Target, a DUF4359 domain-containing protein from Spirulinaceae: MSAPPVASESALGLTALLGGSLLSLGTSAIAPTAAHAYIARSEISLTRQGTETYTAMLRRAEAIARAAAQRSFDSDVLVSSVSITVVGQNSGAIAPVFRLDVNRNNWRRQPDPQQWSTYFPISKLLLGFE

Starting nanobody binder, numbered sequentially along its chain: QVQLQESGGGLVQAGGSLRLSCAASGRTFSTFAMGWFRQAPGKEREFVAAINFVGDTTKYVDSVKGRFTISRDNSKNTVYLEMNSLKPEDTAVYYCGASAYWGPNYRDPSSYDYWGQGTQVTVSS

Predicted structure:
Amino acid sequence: MSAPPVASESALGLTALLGGSLLSLGTSAIAPTAAHAYIARSEISLTRQGTETYTAMLRRAEAIARAAAQRSFDSDVLVSSVSITVVGQNSGAIAPVFRLDVNRNNWRRQPDPQQWSTYFPISKLLLGFE
Amino acid sequence: QVQLQESGGGLVQAGGSLRLSCAASGRTFSTFAMGWFRQAPGKEREFVAAINFVGDTTKYVDSVKGRFTISRDNSKNTVYLEMNSLKPEDTAVYYCGASAYWGPNYRDPSSYDYWGQGTQVTVSS
Repeated sequence: MSAPPVASESALGLTALLGGSLLSLGTSAIAPTAAHAYIARSEISLTRQGTETYTAMLRRAEAIARAAAQRSFDSDVLVSSVSITVVGQNSGAIAPVFRLDVNRNNWRRQPDPQQWSTYFPISKLLLGFE
Repeated sequence: QVQLQESGGGLVQAGGSLRLSCAASGRTFSTFAMGWFRQAPGKEREFVAAINFVGDTTKYVDSVKGRFTISRDNSKNTVYLEMNSLKPEDTAVYYCGASAYWGPNYRDPSSYDYWGQGTQVTVSS
């Protein structure tokens, strides 16, 4: 009869605890739901400010997306990737300007939205920029 | 829909210079990212340079950095490749490509939707 003698993995409570269930004295014995890495998906809207150029709006959008990506990774270790769509607005027109898609390891190596984003150039025209 | 036509190729001595042009016809040139690729006989088409649709971001293969300059003039619907300090290994047919997107895959020929017919560049020693 093989007993698991390994108290070294005491995280599972395989150690022989004298006098009862391992977790009834110090923890709730709830069957854990398997934690799964996931993609955090979100959308950010930006409205053109004043007479800023499309390039200026893109740079502002990138700064906002950078902060949002960092918050997502910092807020939940299970976030393996982020997918952030930035939607521009100008005078009632609405169009996606870029989508940032990046995994945690690549973001840690290079936290730069321009490196990981796909831009949709037609949106400059759709949003009414010259 | 855009149609692309390269020009400016030719025969040049090593150390010399050429300027390639890629004229676009059709609408909405300013909404395309543009790239230059080259293909030597028996080889796959190779990335040379790319420029985003606003023209403020350029990318180059390492072997041409400091020698080649990509630029664009949206008022003339044209992208350029200024080639200086040419070497025999730059000999190839040069193609321009256009993409409806600007993204991490700019080096990949499959990310470009439209292509010109190419212009031959021959660098002799």

All structures and binding outcomes described here are computed predictions, not measurements.

Does F53W/T57Q make the binder bind the target better?

Result: Yes, predicted binding goes up sharply. In CDR2, W53 keeps the phenylalanine's contact with target P121 and trades target Y54 for L58 and Y119. Q57 hydrogen-bonds to target Q114, which threonine only brushes. Longer reach at both positions may outweigh the lost salt bridge between binder D56 and target R59. This variant becomes the parent sequence, on which the next step builds.

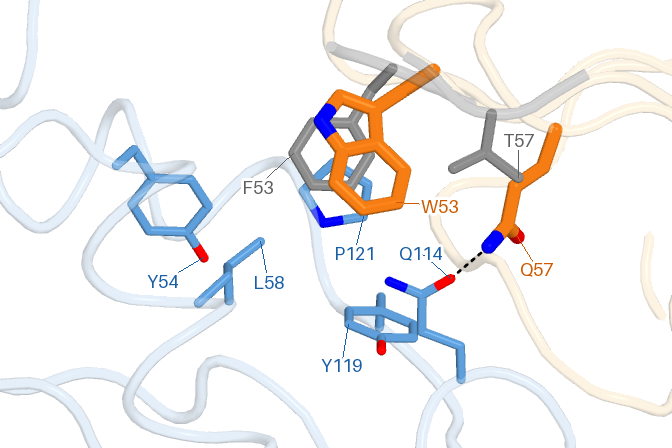
F53W/T57Q near target Y54, L58, Q114, Y119 and P121, with old side chains gray, new ones orange and target residues blue. Throughout, dashed lines are the polar contacts of just the one model drawn; a bond that most other predictions lack is treated as absent in the text.

Does W53V/P104T give the target a stronger partner than the parent sequence?

Result: No, a far weaker one is predicted. In the parent sequence, W53 rests against target L58, Y119 and P121, and P104 in CDR3 against target W116. The variant cannot be placed reliably, so lost packing at either site is only a plausible explanation. Neither mutation is kept.

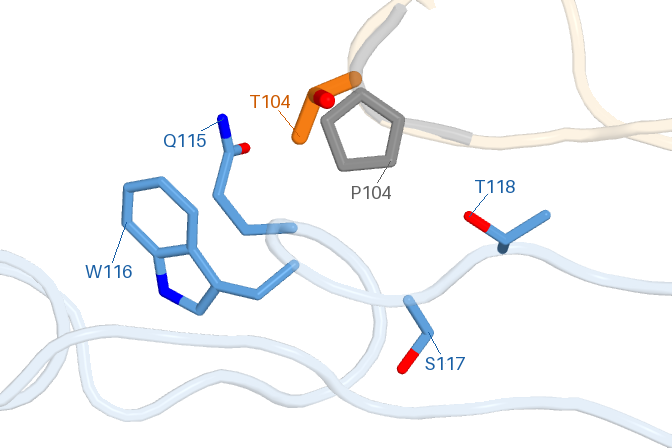
P104T beside target Q115, W116, S117 and T118.

What is the effect of W53E/A100I/P104F on binding?

Result: Strongly negative in the prediction, so the parent sequence stands. No dependable binding geometry emerges. Glutamate puts a charge where binder W53 meets a largely nonpolar patch, and bulkier residues at 100 and 104 could crowd CDR3, but these effects cannot be separated.

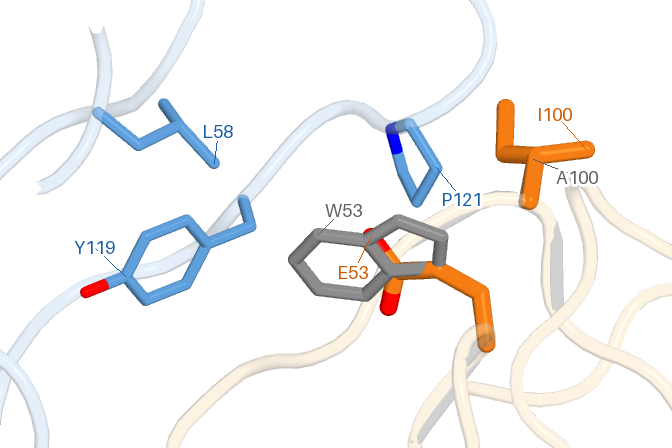
W53E and A100I overlaid on the earlier design's pose, with target L58, Y119 and P121.

Suppose A100K is introduced into the binder. What happens to its binding?

Result: It is predicted to improve, and K100 joins the parent sequence. Like alanine, this CDR3 lysine only grazes target Y119, F120 and P121, so the contacts do not explain the gain.

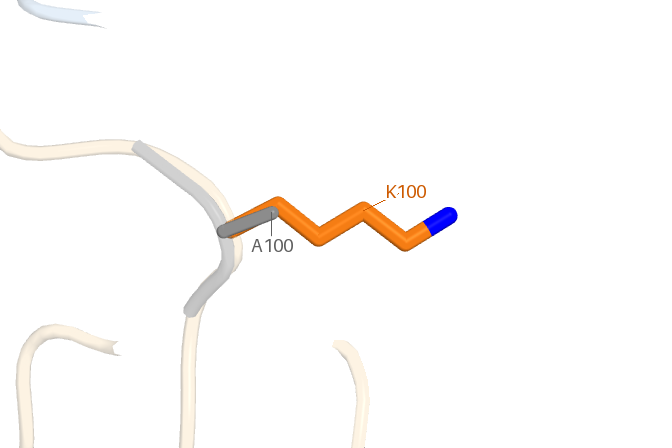
A100K, with no target residue close enough to be drawn.

How does K100P/Y101P/W102P affect the binder's affinity for the target?

Result: Predicted affinity decreases steeply, and the prolines are dropped. In the parent sequence, Y101 lies against target T118 and F120, while W102 packs against target Y119 and shares a backbone hydrogen bond with it. Proline lacks an amide hydrogen and restricts the backbone, so three in a row probably disrupt this pairing with the target's strand, though the variant's placement is uncertain.

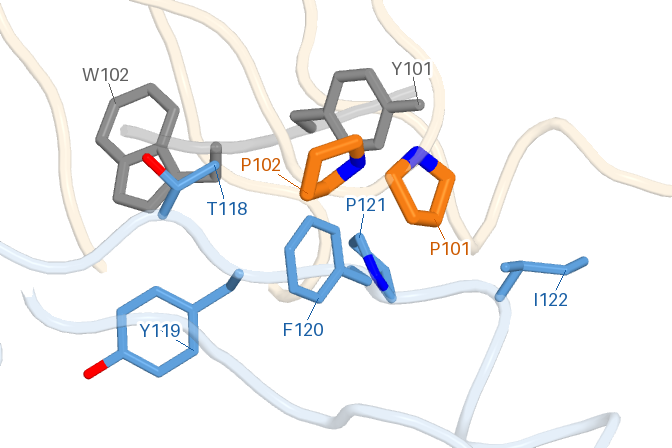
Y101P and W102P overlaid on the earlier design's pose, with target T118 through I122.

Does T31L/W53L/Y101R make the binder bind better?

Result: No, it is predicted to bind far worse and is set aside. T31, in CDR1 of the parent sequence, contacts target P121, I122 and L125. This step alters that residue while removing the binder's aromatic rings at 53 and 101. Three packing sites may suffer together, but there is no trustworthy complex to show which matters most.

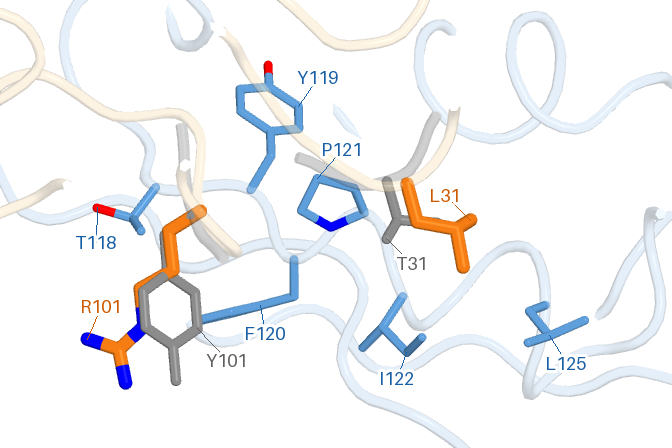
T31L and Y101R with target T118 through I122 and L125.

Does Y101L give the target a stronger partner than the parent sequence?

Result: No, an equivalent one is predicted, and the parent sequence keeps Y101. Leucine meets target T118 and F120 just as tyrosine does, suggesting that this site needs nonpolar bulk more than a ring or hydroxyl.

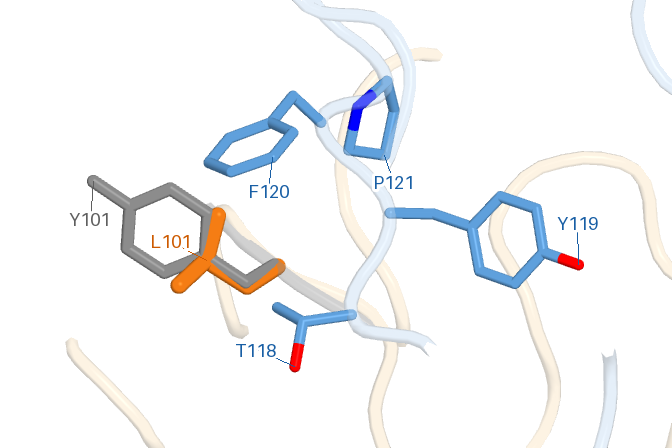
Y101L beside target T118, Y119, F120 and P121.

What is the effect of T28F/Q57K/G103V on binding?

Result: Strongly negative, as modelled, and none is retained. Binder F28 and V103 turn glancing contacts into packing against target L125 and T118, respectively. Binder K57 still hydrogen-bonds to target Q114, and binder P104 gains contact with target S117. These contacts do not explain the loss, although CDR3 may need glycine's backbone freedom at 103.

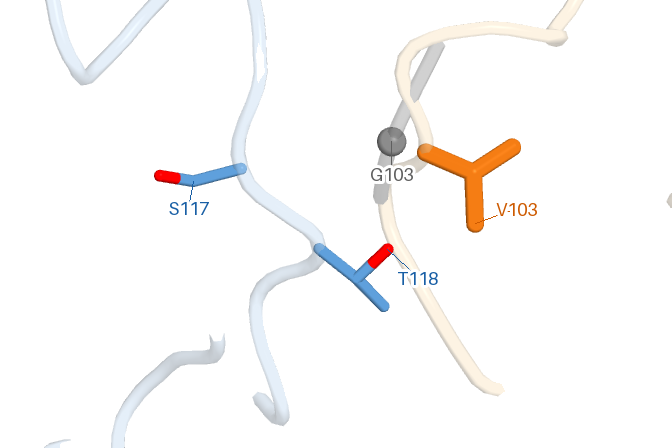
G103V beside target S117 and T118.

Suppose the binder receives T31L/W102Y. What happens to its binding?

Result: It is expected to weaken greatly, leaving the parent sequence unchanged. Binder L31 holds target P121 and I122 but loses L125. Binder Y102 keeps the backbone hydrogen bond to target Y119 but no longer packs against it. Either loss could matter, and a new hydrogen bond from binder K59 to target Q115 apparently cannot compensate.

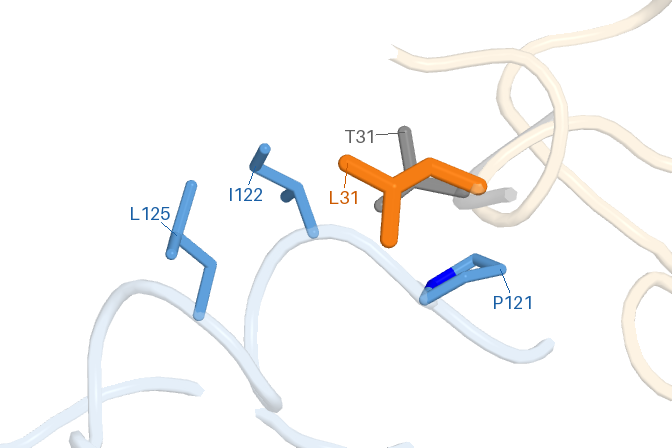
T31L near target P121, I122 and L125.

How does T31Y/F32L/Y101L affect affinity?

Result: Computed affinity increases, and all three mutations enter the parent sequence. Binder Y31 keeps threonine's contacts with target P121, I122 and L125 and adds K124. Binder residue 32 makes no lasting target contact before or after, and L101 still meets target T118 and F120. Since Y101L alone is neutral, wider coverage of the helix by Y31 is a reasonable explanation, though F32L could contribute indirectly.

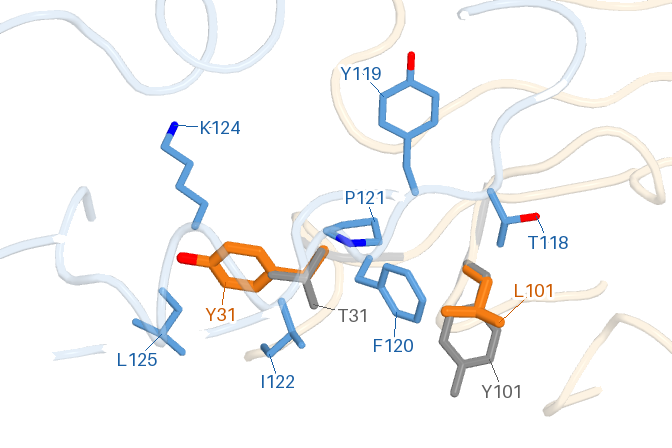
T31Y and Y101L with target T118 through I122, K124 and L125.

Does Y31W make the binder bind better?

Result: No, predicted binding is much worse, so Y31 stays. Tryptophan retains target I122 and L125 but gives up P121 and K124. Its broader double ring seems to fit this helical surface less well than tyrosine's single ring.

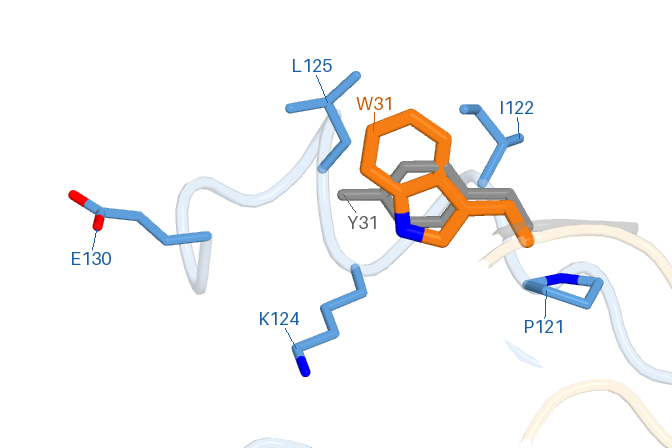
Y31W near target P121, I122, K124, L125 and E130.

Does Y31E/L101F/G103R give the target a stronger partner than the parent sequence?

Result: No, the modelled partner is far weaker and is discarded. Binder E31 keeps only target I122, binder F101 keeps target F120 but loses T118, and binder R103, like glycine, merely skims target S117 and T118. Reduced packing and a charge beside a mostly nonpolar helix face are likely costs, but no single mutation can be blamed.

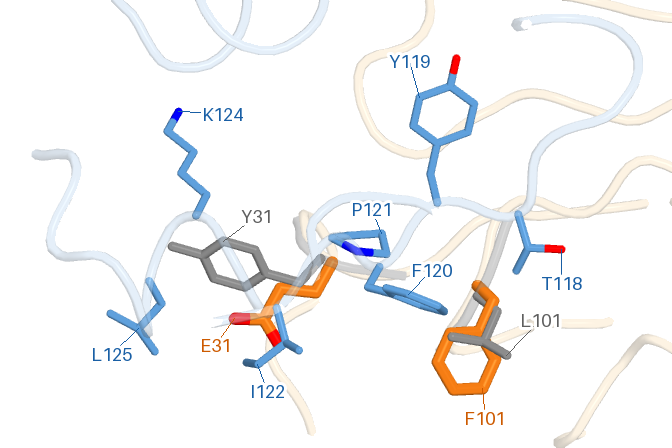
Y31E and L101F with target T118 through I122, K124 and L125.

What is the effect of G103P on binding?

Result: Strongly negative, by prediction, so glycine remains. Both residues make only slight contact with target S117 and T118, and binder P104 even gains packing against T118. The cost may therefore lie in the backbone, with proline denying CDR3 a shape that glycine allows.

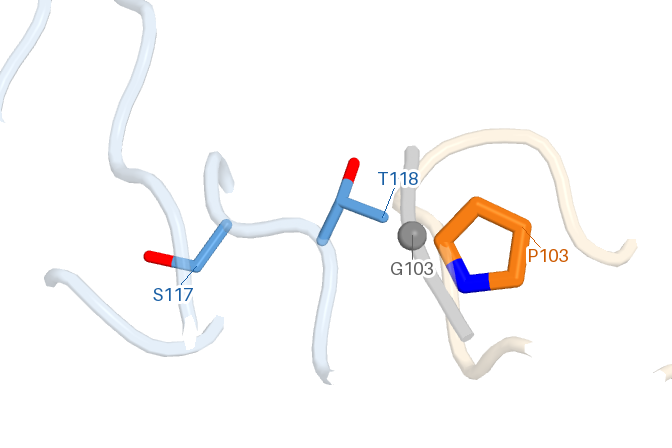
G103P beside target S117 and T118.

Suppose L101I is introduced. What happens to binding?

Result: Little change is predicted, and the parent sequence keeps L101. Isoleucine sits against the same target residues, T118 and F120, consistent with a site that accepts several hydrophobic shapes.

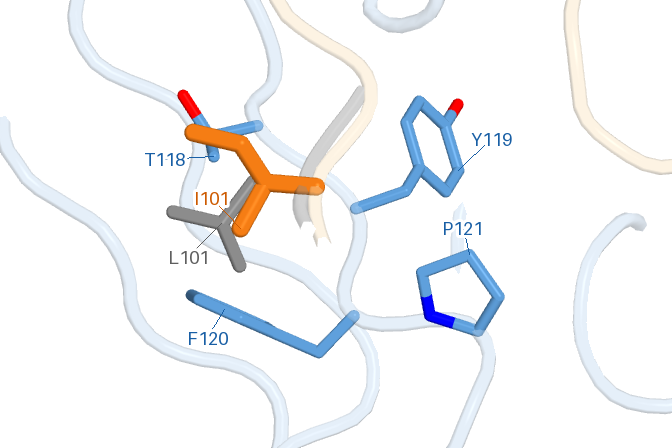
L101I beside target T118, Y119, F120 and P121.

How does W102Y affect affinity?

Result: Predicted affinity decreases, so W102 stays. The backbone hydrogen bond to target Y119 survives, but packing against that residue again disappears, while binder Y31 picks up a contact with target E130. Tested alone, this mutation suggests that tryptophan's large ring adds something beyond the backbone pairing.

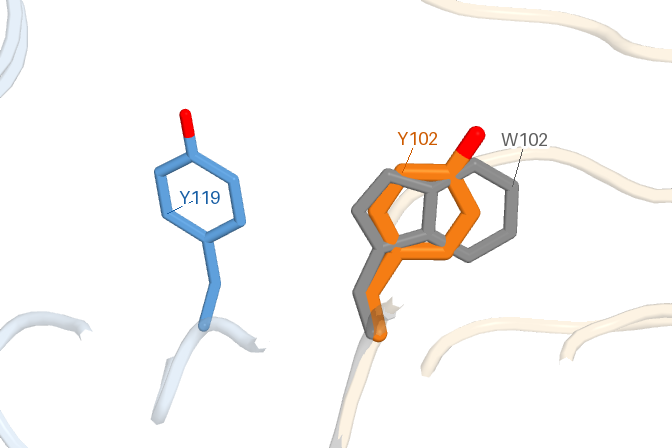
W102Y beside target Y119.

Does L101Y/W102M make the binder bind better?

Result: No, it is predicted to bind far worse and is not carried forward. Its bound position is too uncertain to assign contacts. Tyrosine and leucine perform alike at binder position 101 in an earlier step, so suspicion falls on losing W102's packing against target Y119, although W102M is not tested alone.

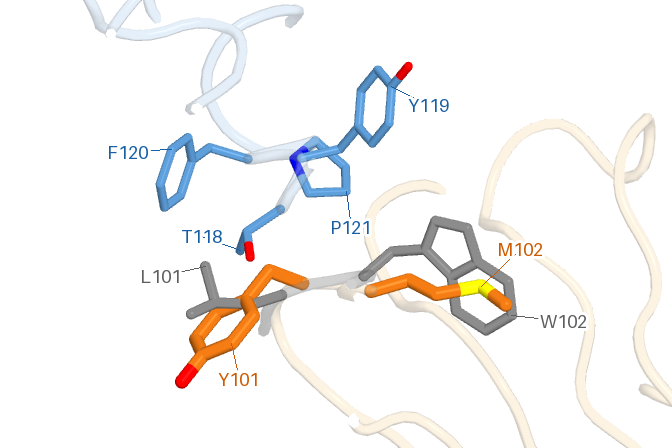
L101Y/W102M with target T118, Y119, F120 and P121.

The best design overall carries T31Y/F32L/F53W/T57Q/A100K/Y101L. It has a confidently modelled interface and is predicted to bind far better than the starting nanobody.

Final sequence: QVQLQESGGGLVQAGGSLRLSCAASGRTFSYLAMGWFRQAPGKEREFVAAINWVGDQTKYVDSVKGRFTISRDNSKNTVYLEMNSLKPEDTAVYYCGASKLWGPNYRDPSSYDYWGQGTQVTVSS

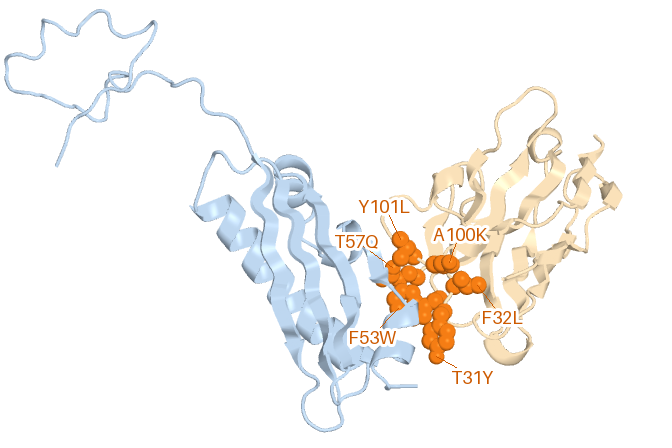
The whole final complex, with the target pale blue, the binder pale orange and side chains that differ from the start as orange spheres.

The predictions favor a binder that pairs with the target's S117 to F120 strand and covers the helical residues nearby. In CDR1, they favor tyrosine at 31, spanning target P121, I122, K124 and L125. In CDR2, they favor tryptophan at 53, against target L58, Y119 and P121, together with glutamine at 57, hydrogen-bonded to target Q114.

In CDR3, the preferred pattern is lysine at 100, for reasons the contacts leave open, then leucine, isoleucine or tyrosine at 101 against target T118 and F120. Tryptophan at 102 supplies both packing and a backbone hydrogen bond to target Y119. Glycine is favored at 103, and proline at 104 covers target W116, though its replacements are never tested alone.

The predictions argue against tryptophan at 31, tyrosine at 102 and proline at 103. Less directly, combined mutations argue against smaller or charged residues at 53, bulk at 103 and a run of prolines at 100 to 102. Added contacts alone do not guarantee better predicted binding.